A proline set in a helix marks the binding site on this target, a LAGLIDADG homing endonuclease domain-containing protein from Candidatus Magasanikbacteria. The binder is a nanobody (VHH). Structures and outcomes alike come from computation, not from experiment.

Target sequence: MVSCETKKSNLELSDEFVAGVISVCGTFFHTSTARTEQFGFQIKLPSENEVLLSKIRDAIGLKNRIHLVSSAKTRYVILTVRSRSDLKSKIIPFIDDRICGHKLKSYLNWKRLLIKSSAQHTI

Starting binder: QVQLQESGGGLVQPGGSLRLSCAASGSPLSLSYNGWYRQPPGKQREWVATILRSGLTLYADSVKGRFAISRDNAKNTVYLQMNDLKPEDTAVYYCNAYRNRRNSWGQGTQVTVSS

The two are predicted to dock like this:
């Protein structure tokens, strides 16, 4: 099988393939300060994977920019999603019945917190 | 490949309720995840609610607690129950089905909340 970059009309990545990459390489992050909460999803890969990451973005239905970042001796490509609406309307629907492996527990906790945070109201 | 048709929009007073329906043909909705979006006057289309294949429901913060999405697989129909409507909910409402990297959209139904 040729690489994704060299095959002009190669097949779209399957949803299961994309879910596999997310299950290993994806990060579901939550940061909380006194009065702010931020939720996000990120995939960070070596920069040689820019085409692969763009296909993953497209398979999920995202339009976010892919950023090139340098760190010490390594260059990375990064896809980050922080929009609460995109997390709920794109990320969760894509991965919820497909995620497996060591990220499953962190994903479930992250999802629980994200869903509960939108129900928080002050009296 | 799936065809979607919204109905149930109209004019309602603030605090009122409406139930939107989205009938699908050509493909079972159970094979997709389904959502409602809305486009307020002069603004971009925004996400409102989603129901997953598993039946899990998710809502935009602005409508949570007031709106309820549901699906009847036997009727191949998705619903949006809208309660405690506010002027800010005025928009054209579109239903959506996503499967195989393709979005299917209905034609939209107008909801106007005005005293």
């Amino acid at each position: 099988m040729v690489s994704c970059e060299t095959k002009k009309s190669n097949l779209e990545l399957s949803d299961e393939f994309v879910a596999g990459v997310i299950s290993v390489c994806g990060t579901f992050f939550h940061t909380s300060t006194a009065r702010t909460e931020q939720f996000g999803f990120q995939i960070k890969l070596p920069s040689e994977n820019e085409v692969l990451l763009s296909k993953i973005r497209d398979a999920i239905g995202l339009k976010n920019r892919i950023h090139l970042v340098s760190s010490a001796k390594t260059r990375y490509v990064i896809l980050t999603v922080r929009s609460r609406s995109d997390l709920k309307s794109k990320i969760i629907p894509f991965i919820d019945d497909r995620i497996c492996g060591h990220k499953l527990k962190s994903y479930l906790n992250w999802k629980r917190l994200l869903i509960k945070s939108s129900a928080q109201h002050t009296i | 490949q799936v065809q979607l048709q919204e109905s149930g929009g109209g004019l309602v007073q603030p605090g009122g309720s409406l139930r939107l329906s989205c009938a699908a043909s050509g493909s079972p909705l159970s094979l997709s995840y389904n959502g409602w979006y809305r486009q307020p006057p002069g603004k971009q289309r925004e996400w409102v609610a989603t129901i997953l294949r598993s039946g899990l429901t998710l809502y935009a913060d602005s409508v949570k607690g007031r709106f309820a999405i549901s699906r009847d697989n036997a009727k191949n129909t998705v619903y949006l129950q809208m309660n405690d409507l506010k002027p800010e909910d005025t928009a054209v409402y579109y239903c959506n089905a996503y499967r195989n990297r393709r979005n299917s959209w209905g034609q939209g139904t107008q909801v106007t909340v005005s005293s």

Numbering is sequential along each chain rather than by an antibody scheme. The target's proline, P93, lies against binder Y33 of CDR1 and L52 of CDR2, while binder L58 covers nearby target residues K88, I92 and I115. The binder's framework meets the target around R84 and K88, and its CDR3 reaches the acidic target residues E12 and D15. Each mutant is made from and compared with the working design, the best so far, which is initially the starting binder.

## Mutant 1: Y33F and L58V

The Y33F/L58V mutant's predicted affinity is far lower than that of the working design. Binder Y33 rests on target P93, whereas F33, lacking the hydroxyl, finds no lasting contact. The shorter V58 still reaches target K88 and I115 but loses I92. Both replacements thin the packing, and their effects cannot be separated.

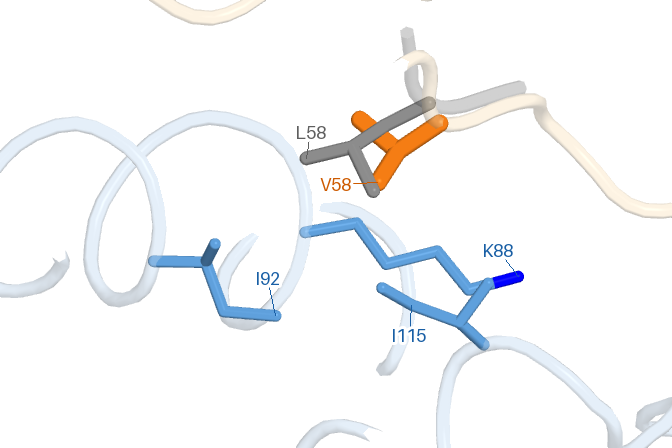
L58V is shown with the old side chain in gray, the new one in orange, and target K88, I92 and I115 in blue. Throughout, dashed lines are the polar contacts of just the one model drawn; some don't hold up in repeat predictions, and the text doesn't count them.

## Mutant 2: L52Y

With L52Y, the modelled association deteriorates sharply. Binder L52 fits against target P93 and D96, but the tyrosine mutant cannot be placed reliably on the target. The space may be too small for an aromatic ring, although there are no dependable new contacts to confirm this.

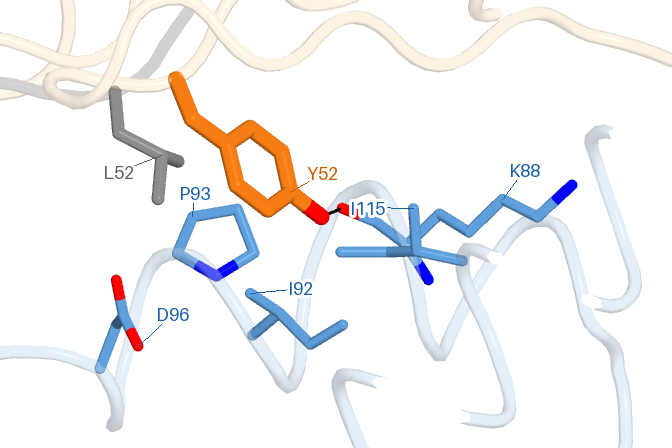
L52Y is shown with target K88, I92, P93, D96 and I115.

## Mutant 3: S54N and T57L

In the presence of S54N and T57L, predicted binding is enhanced. In CDR2, binder S54 only grazes target D96, whereas the longer N54 hydrogen-bonds to it, an amide being a suitable donor for a carboxylate. Neither T57 nor L57 engages the target steadily. Elsewhere, binder L56 settles against target I115, and binder R101 loses its packing against target E12. The new hydrogen bond may contribute, but neither replacement is tested alone here. Both enter the working design.

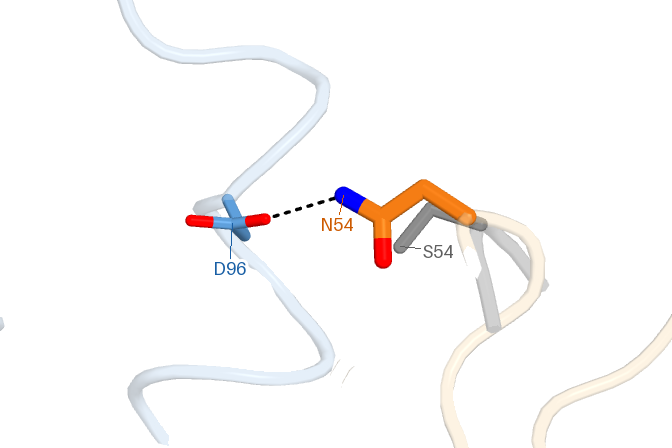
S54N is shown with target D96.

## Mutant 4: N54S and R101I

Combining N54S with R101I loosens the binder's predicted hold. The return to serine gives up the hydrogen bond to target D96, and binder L56 leaves target I115. In CDR3, R101 forms salt bridges with target E12 and D15 and a hydrogen bond to the backbone of target L13. Isoleucine can make none of these and keeps only the contact with target A59. Lost polar interactions are a plausible cause, though each replacement's share is unresolved.

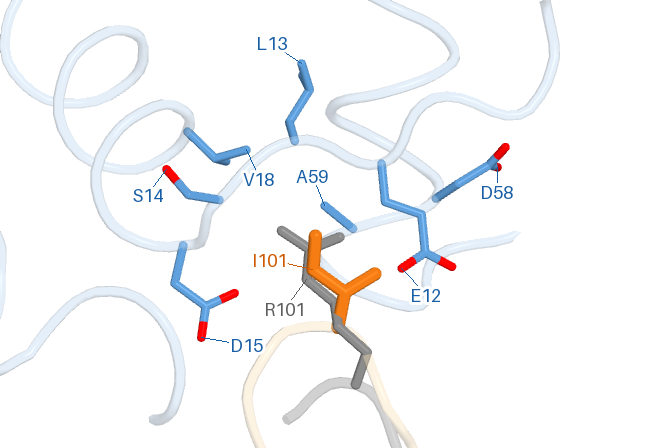
R101I is shown with target residues including E12, L13, D15 and A59.

## Mutant 5: L56E

Upon L56E, the complex is predicted to form about as readily. This CDR2 position exchanges a hydrophobic contact with target I115 for a salt bridge with target K111, but its new carboxylate also lies near that of target D96. The attraction may roughly offset the repulsion and the lost packing. The working design keeps L56.

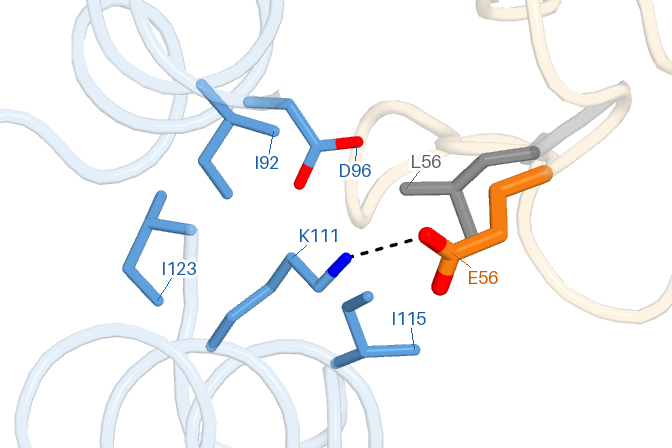
L56E is shown with target residues including D96, K111 and I115.

## Mutant 6: R101Q

The R101Q mutant's computed affinity is lower than that of the working design. Glutamine preserves the hydrogen bond to the backbone of target L13 and the contact with target A59. However, the salt bridges with target E12 and D15 give way to a neutral hydrogen bond to D15. Since much else is retained, this acidic patch appears to prefer a positive charge.

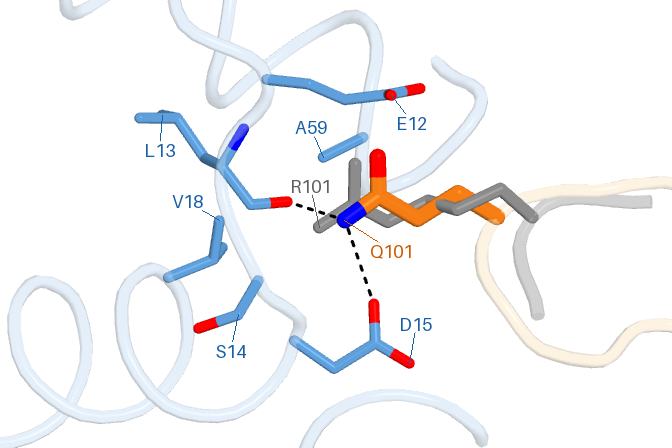
R101Q is shown with target residues including E12, L13, D15 and A59.

## Mutant 7: Y98K

With Y98K, the predicted association improves. Binder Y98 in CDR3 hydrogen-bonds to the backbone of target A59, while K98 has no persistent partner. The only gain is in the framework, where binder D61 now lies closely against target R84. These contacts do not readily explain the improvement. Y98K is carried forward.

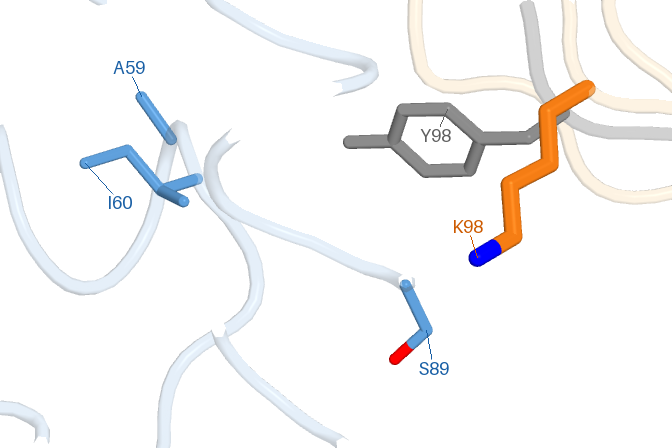
Y98K is shown with target A59, I60 and S89.

## Mutant 8: Y33H

In the presence of Y33H, modelled binding is enhanced. Like tyrosine, histidine lays a ring against target P93, and it adds a hydrogen bond to that residue's backbone. The smaller ring probably places a donor nitrogen within reach of the proline carbonyl. Binder R53 also no longer sits near the like charge of target R98, which may help. Y33H joins the working design.

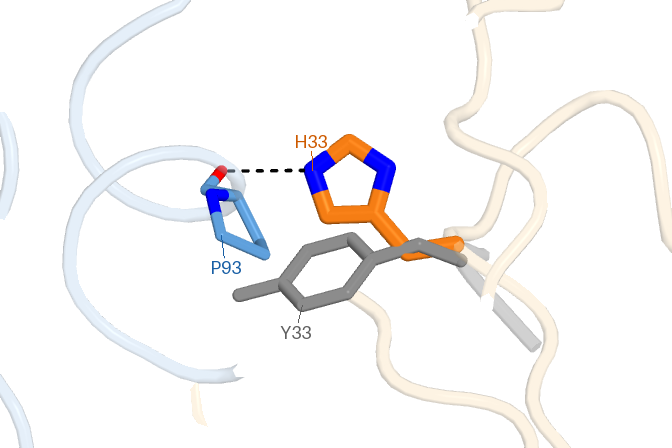
Y33H is shown with target P93.

## Mutant 9: L52E

The replacement L52E leaves the binder with a looser predicted hold. Glutamate maintains the contact with target P93, but where leucine lies against target D96, it brings a negative charge close to another. Repulsion, perhaps together with the cost of partly burying a carboxylate, is the likely cause.

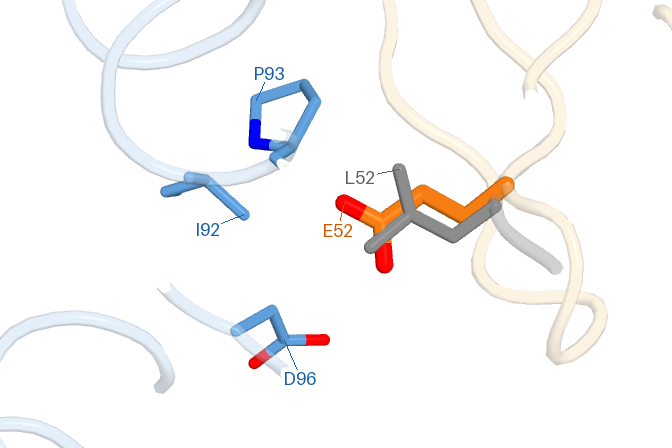
L52E is shown with target I92, P93 and D96.

## Mutant 10: N100H

Upon N100H, the complex is expected to form about as readily as before. Binder N100 in CDR3 only brushes target D15, and H100 makes similarly faint contact with target D15 and R98. The position seems too peripheral for this exchange to matter, and N100 stays.

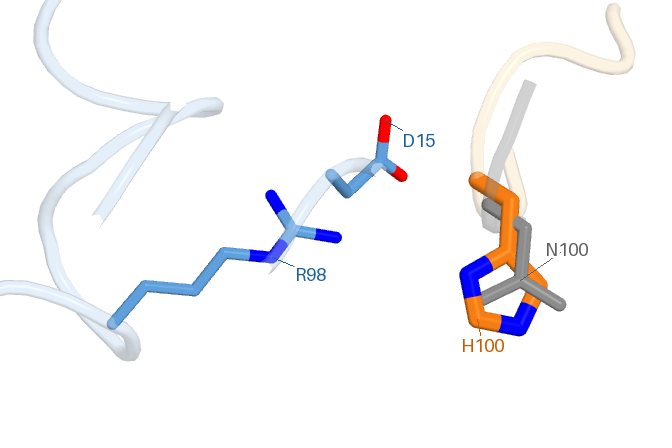
N100H is shown with target D15 and R98.

## Mutant 11: L56P

The L56P mutant's predicted affinity falls below that of the working design. Proline loses leucine's contact with target I115 and makes no steady one of its own. Binder L58 gains contact with target K88, and binder N100 a hydrogen bond to target R98, but these do not compensate. Glutamate also gives up I115 yet is tolerated, so the difference may lie in proline's lack of a substitute interaction or its constraint on the CDR2 backbone.

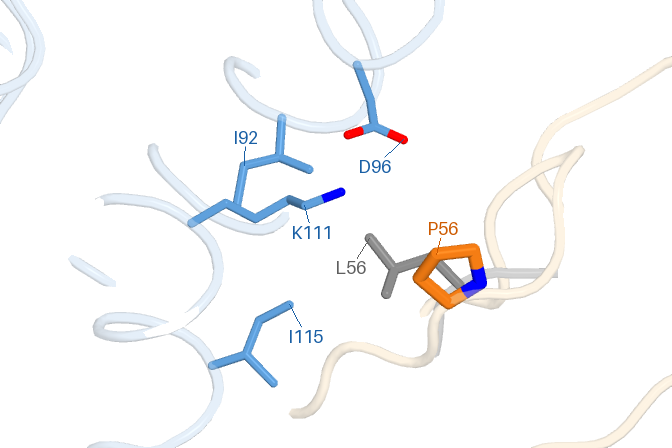
L56P is shown with target I92, D96, K111 and I115.

## Mutant 12: N54G

With N54G, the computed association holds about steady. Glycine removes the hydrogen bond to target D96, and binder R53 again approaches the positive target R98. The hydrogen bond therefore appears dispensable in this background, which cautions against crediting it with the earlier gain from S54N and T57L. The working design retains N54.

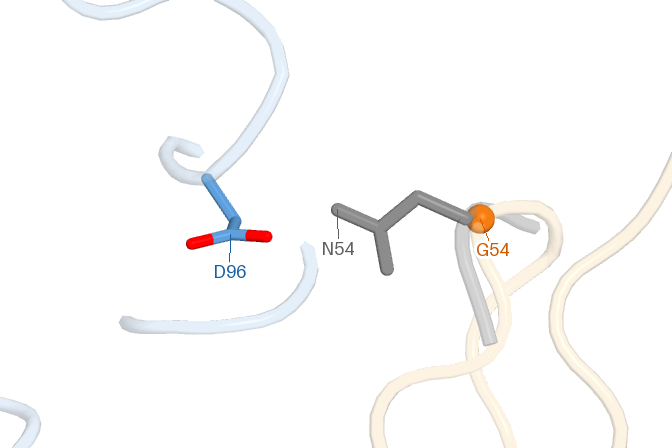
N54G is shown with target D96.

## Mutant 13: L58K

In the presence of L58K, predicted binding is greatly diminished. Binder L58 sits on the hydrophobic side chains of target I92 and I115, and the lysine mutant has no trustworthy bound arrangement. A charged amine is probably a poor match for this nonpolar patch, especially with target K88 nearby.

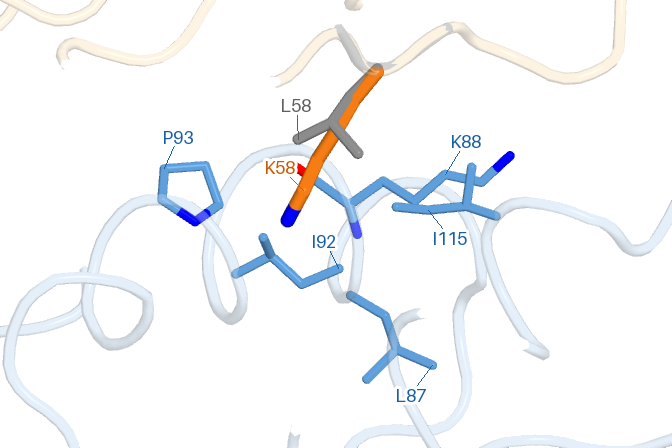
L58K, laid onto the earlier design's pose, is shown with target L87, K88, I92, P93 and I115.

## Mutant 14: L58W

The replacement L58W makes the modelled hold far looser. Leucine's fit against target I92 and I115 gives way to a complex whose geometry is uncertain. Tryptophan is hydrophobic but much bulkier, which suggests that this patch selects for size and shape as well as nonpolar character.

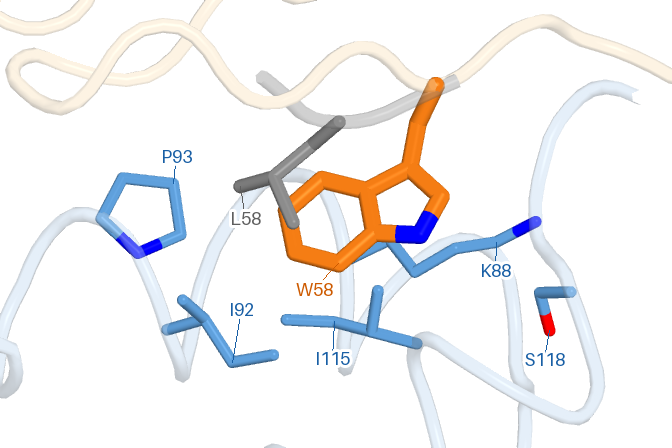
L58W is shown with target K88, I92, P93, I115 and S118.

## Mutant 15: L52F

Upon L52F, the complex is predicted to form much less readily. Whereas leucine nestles against target P93 and D96, the phenylalanine mutant settles into no reliable position. It behaves like L52Y despite lacking the hydroxyl, pointing to the bulk or flat shape of the ring as the likely difficulty.

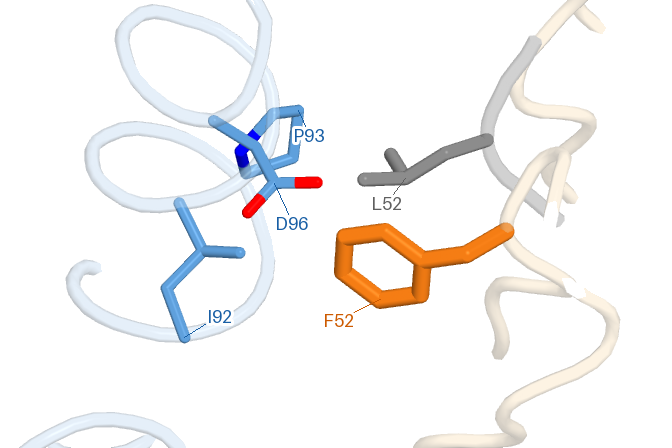
L52F is shown with target I92, P93 and D96.

## Mutant 16: L52Y and N54Q

The L52Y/N54Q mutant's computed affinity is far lower than that of the working design. Binder L52 contacts target P93 and D96, and binder N54 hydrogen-bonds to D96, but the new side chains cannot be located with confidence. L52Y alone causes a large drop in the starting binder and may suffice here, leaving the effect of N54Q unknown.

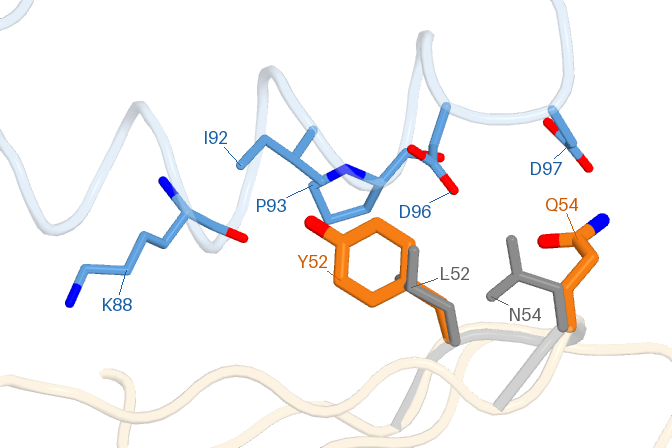
L52Y and N54Q, laid onto the earlier design's pose, are shown with target K88, I92, P93, D96 and D97.

## Mutant 17: R53K

With R53K, the predicted association is essentially maintained. Binder R53 in CDR2 forms a salt bridge with target D97, whereas lysine keeps the charge without a steady partner. The bridge seems to add little, as is common for ion pairs that compete with water. R53 remains in the working design.

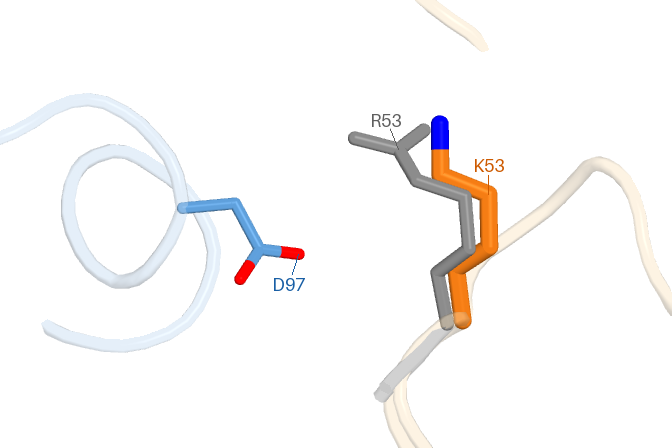
R53K is shown with target D97.

## Mutant 18: K98M

In the presence of K98M, modelled binding appears unaffected. Binder K98 skims target I60, and M98 just reaches target P93. The similar result with an uncharged side chain suggests that the gain from Y98K owes more to removing tyrosine than to adding a charge. K98 is kept.

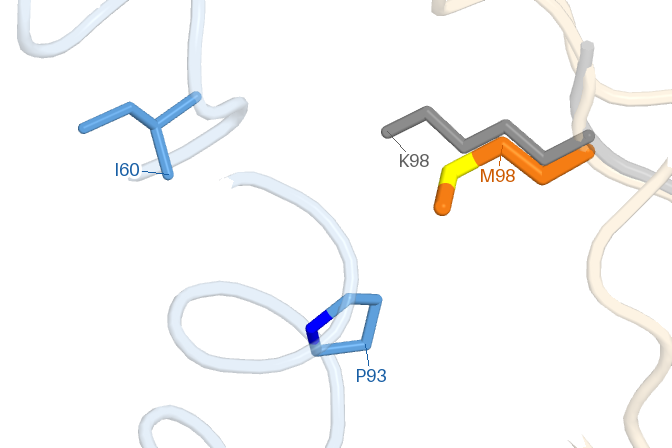
K98M is shown with target I60 and P93.

## Mutant 19: R101K

The replacement R101K leaves the predicted hold neither clearly tighter nor looser. Lysine retains the salt bridge with target D15 and the hydrogen bond to the backbone of target L13, while losing target E12 and A59. Set beside R101Q, this suggests that a positive charge at D15 matters more than arginine's wider reach. The working design keeps R101.

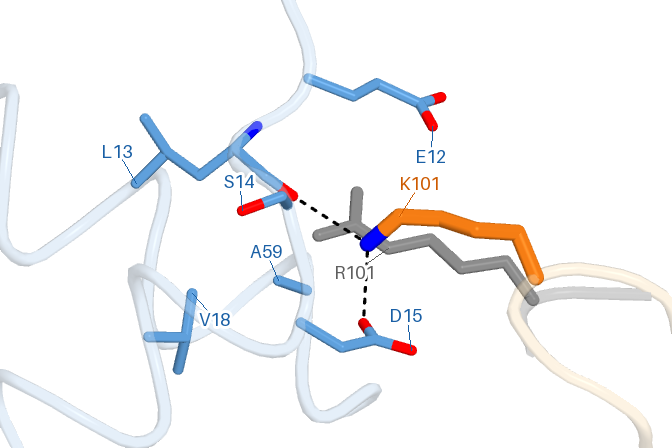
R101K is shown with target residues including E12, L13, D15 and A59.

## The final design and the target's preferences

The best design overall is mutant 8, which carries Y33H, S54N, T57L and Y98K. It is predicted to bind far better than the starting binder, and its interface is modelled with confidence.

Final binder: QVQLQESGGGLVQPGGSLRLSCAASGSPLSLSHNGWYRQPPGKQREWVATILRNGLLLYADSVKGRFAISRDNAKNTVYLQMNDLKPEDTAVYYCNAKRNRRNSWGQGTQVTVSS

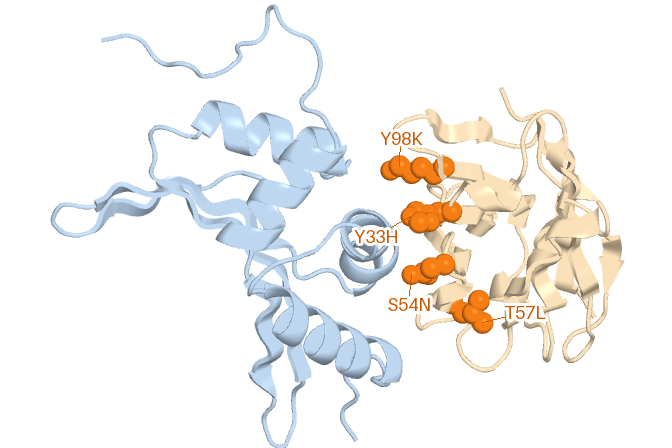
The final complex is shown with the target in pale blue, the binder in pale orange, and the side chains that differ from the start as orange spheres.

The predictions favor a closely fitted hydrophobic center, with binder L52 against target P93 and D96 and binder L58 against target I92 and I115. Leucine outperforms every alternative tried at both positions. Alongside them, histidine is favored at binder position 33, where it both touches P93 and hydrogen-bonds to its backbone. Binder position 101 calls for arginine or lysine, able to pair with target D15 and donate a hydrogen bond to the backbone of target L13.

Binder W47, Y59, D61 and K64 extend the interface, with W47 lying across target S85, K88 and S89 and D61 pairing with target R84 and K88. None of these is varied, so their importance is untested. Binder positions 53, 54 and 100 tolerate the single replacements tried, position 56 accepts leucine or glutamate, and position 98 is served about equally by lysine or methionine in place of the original tyrosine.

The predictions disfavor aromatic rings at binder positions 52 and 58, a negative charge at 52, a positive charge at 58, proline at 56, and loss of the positive charge at 101.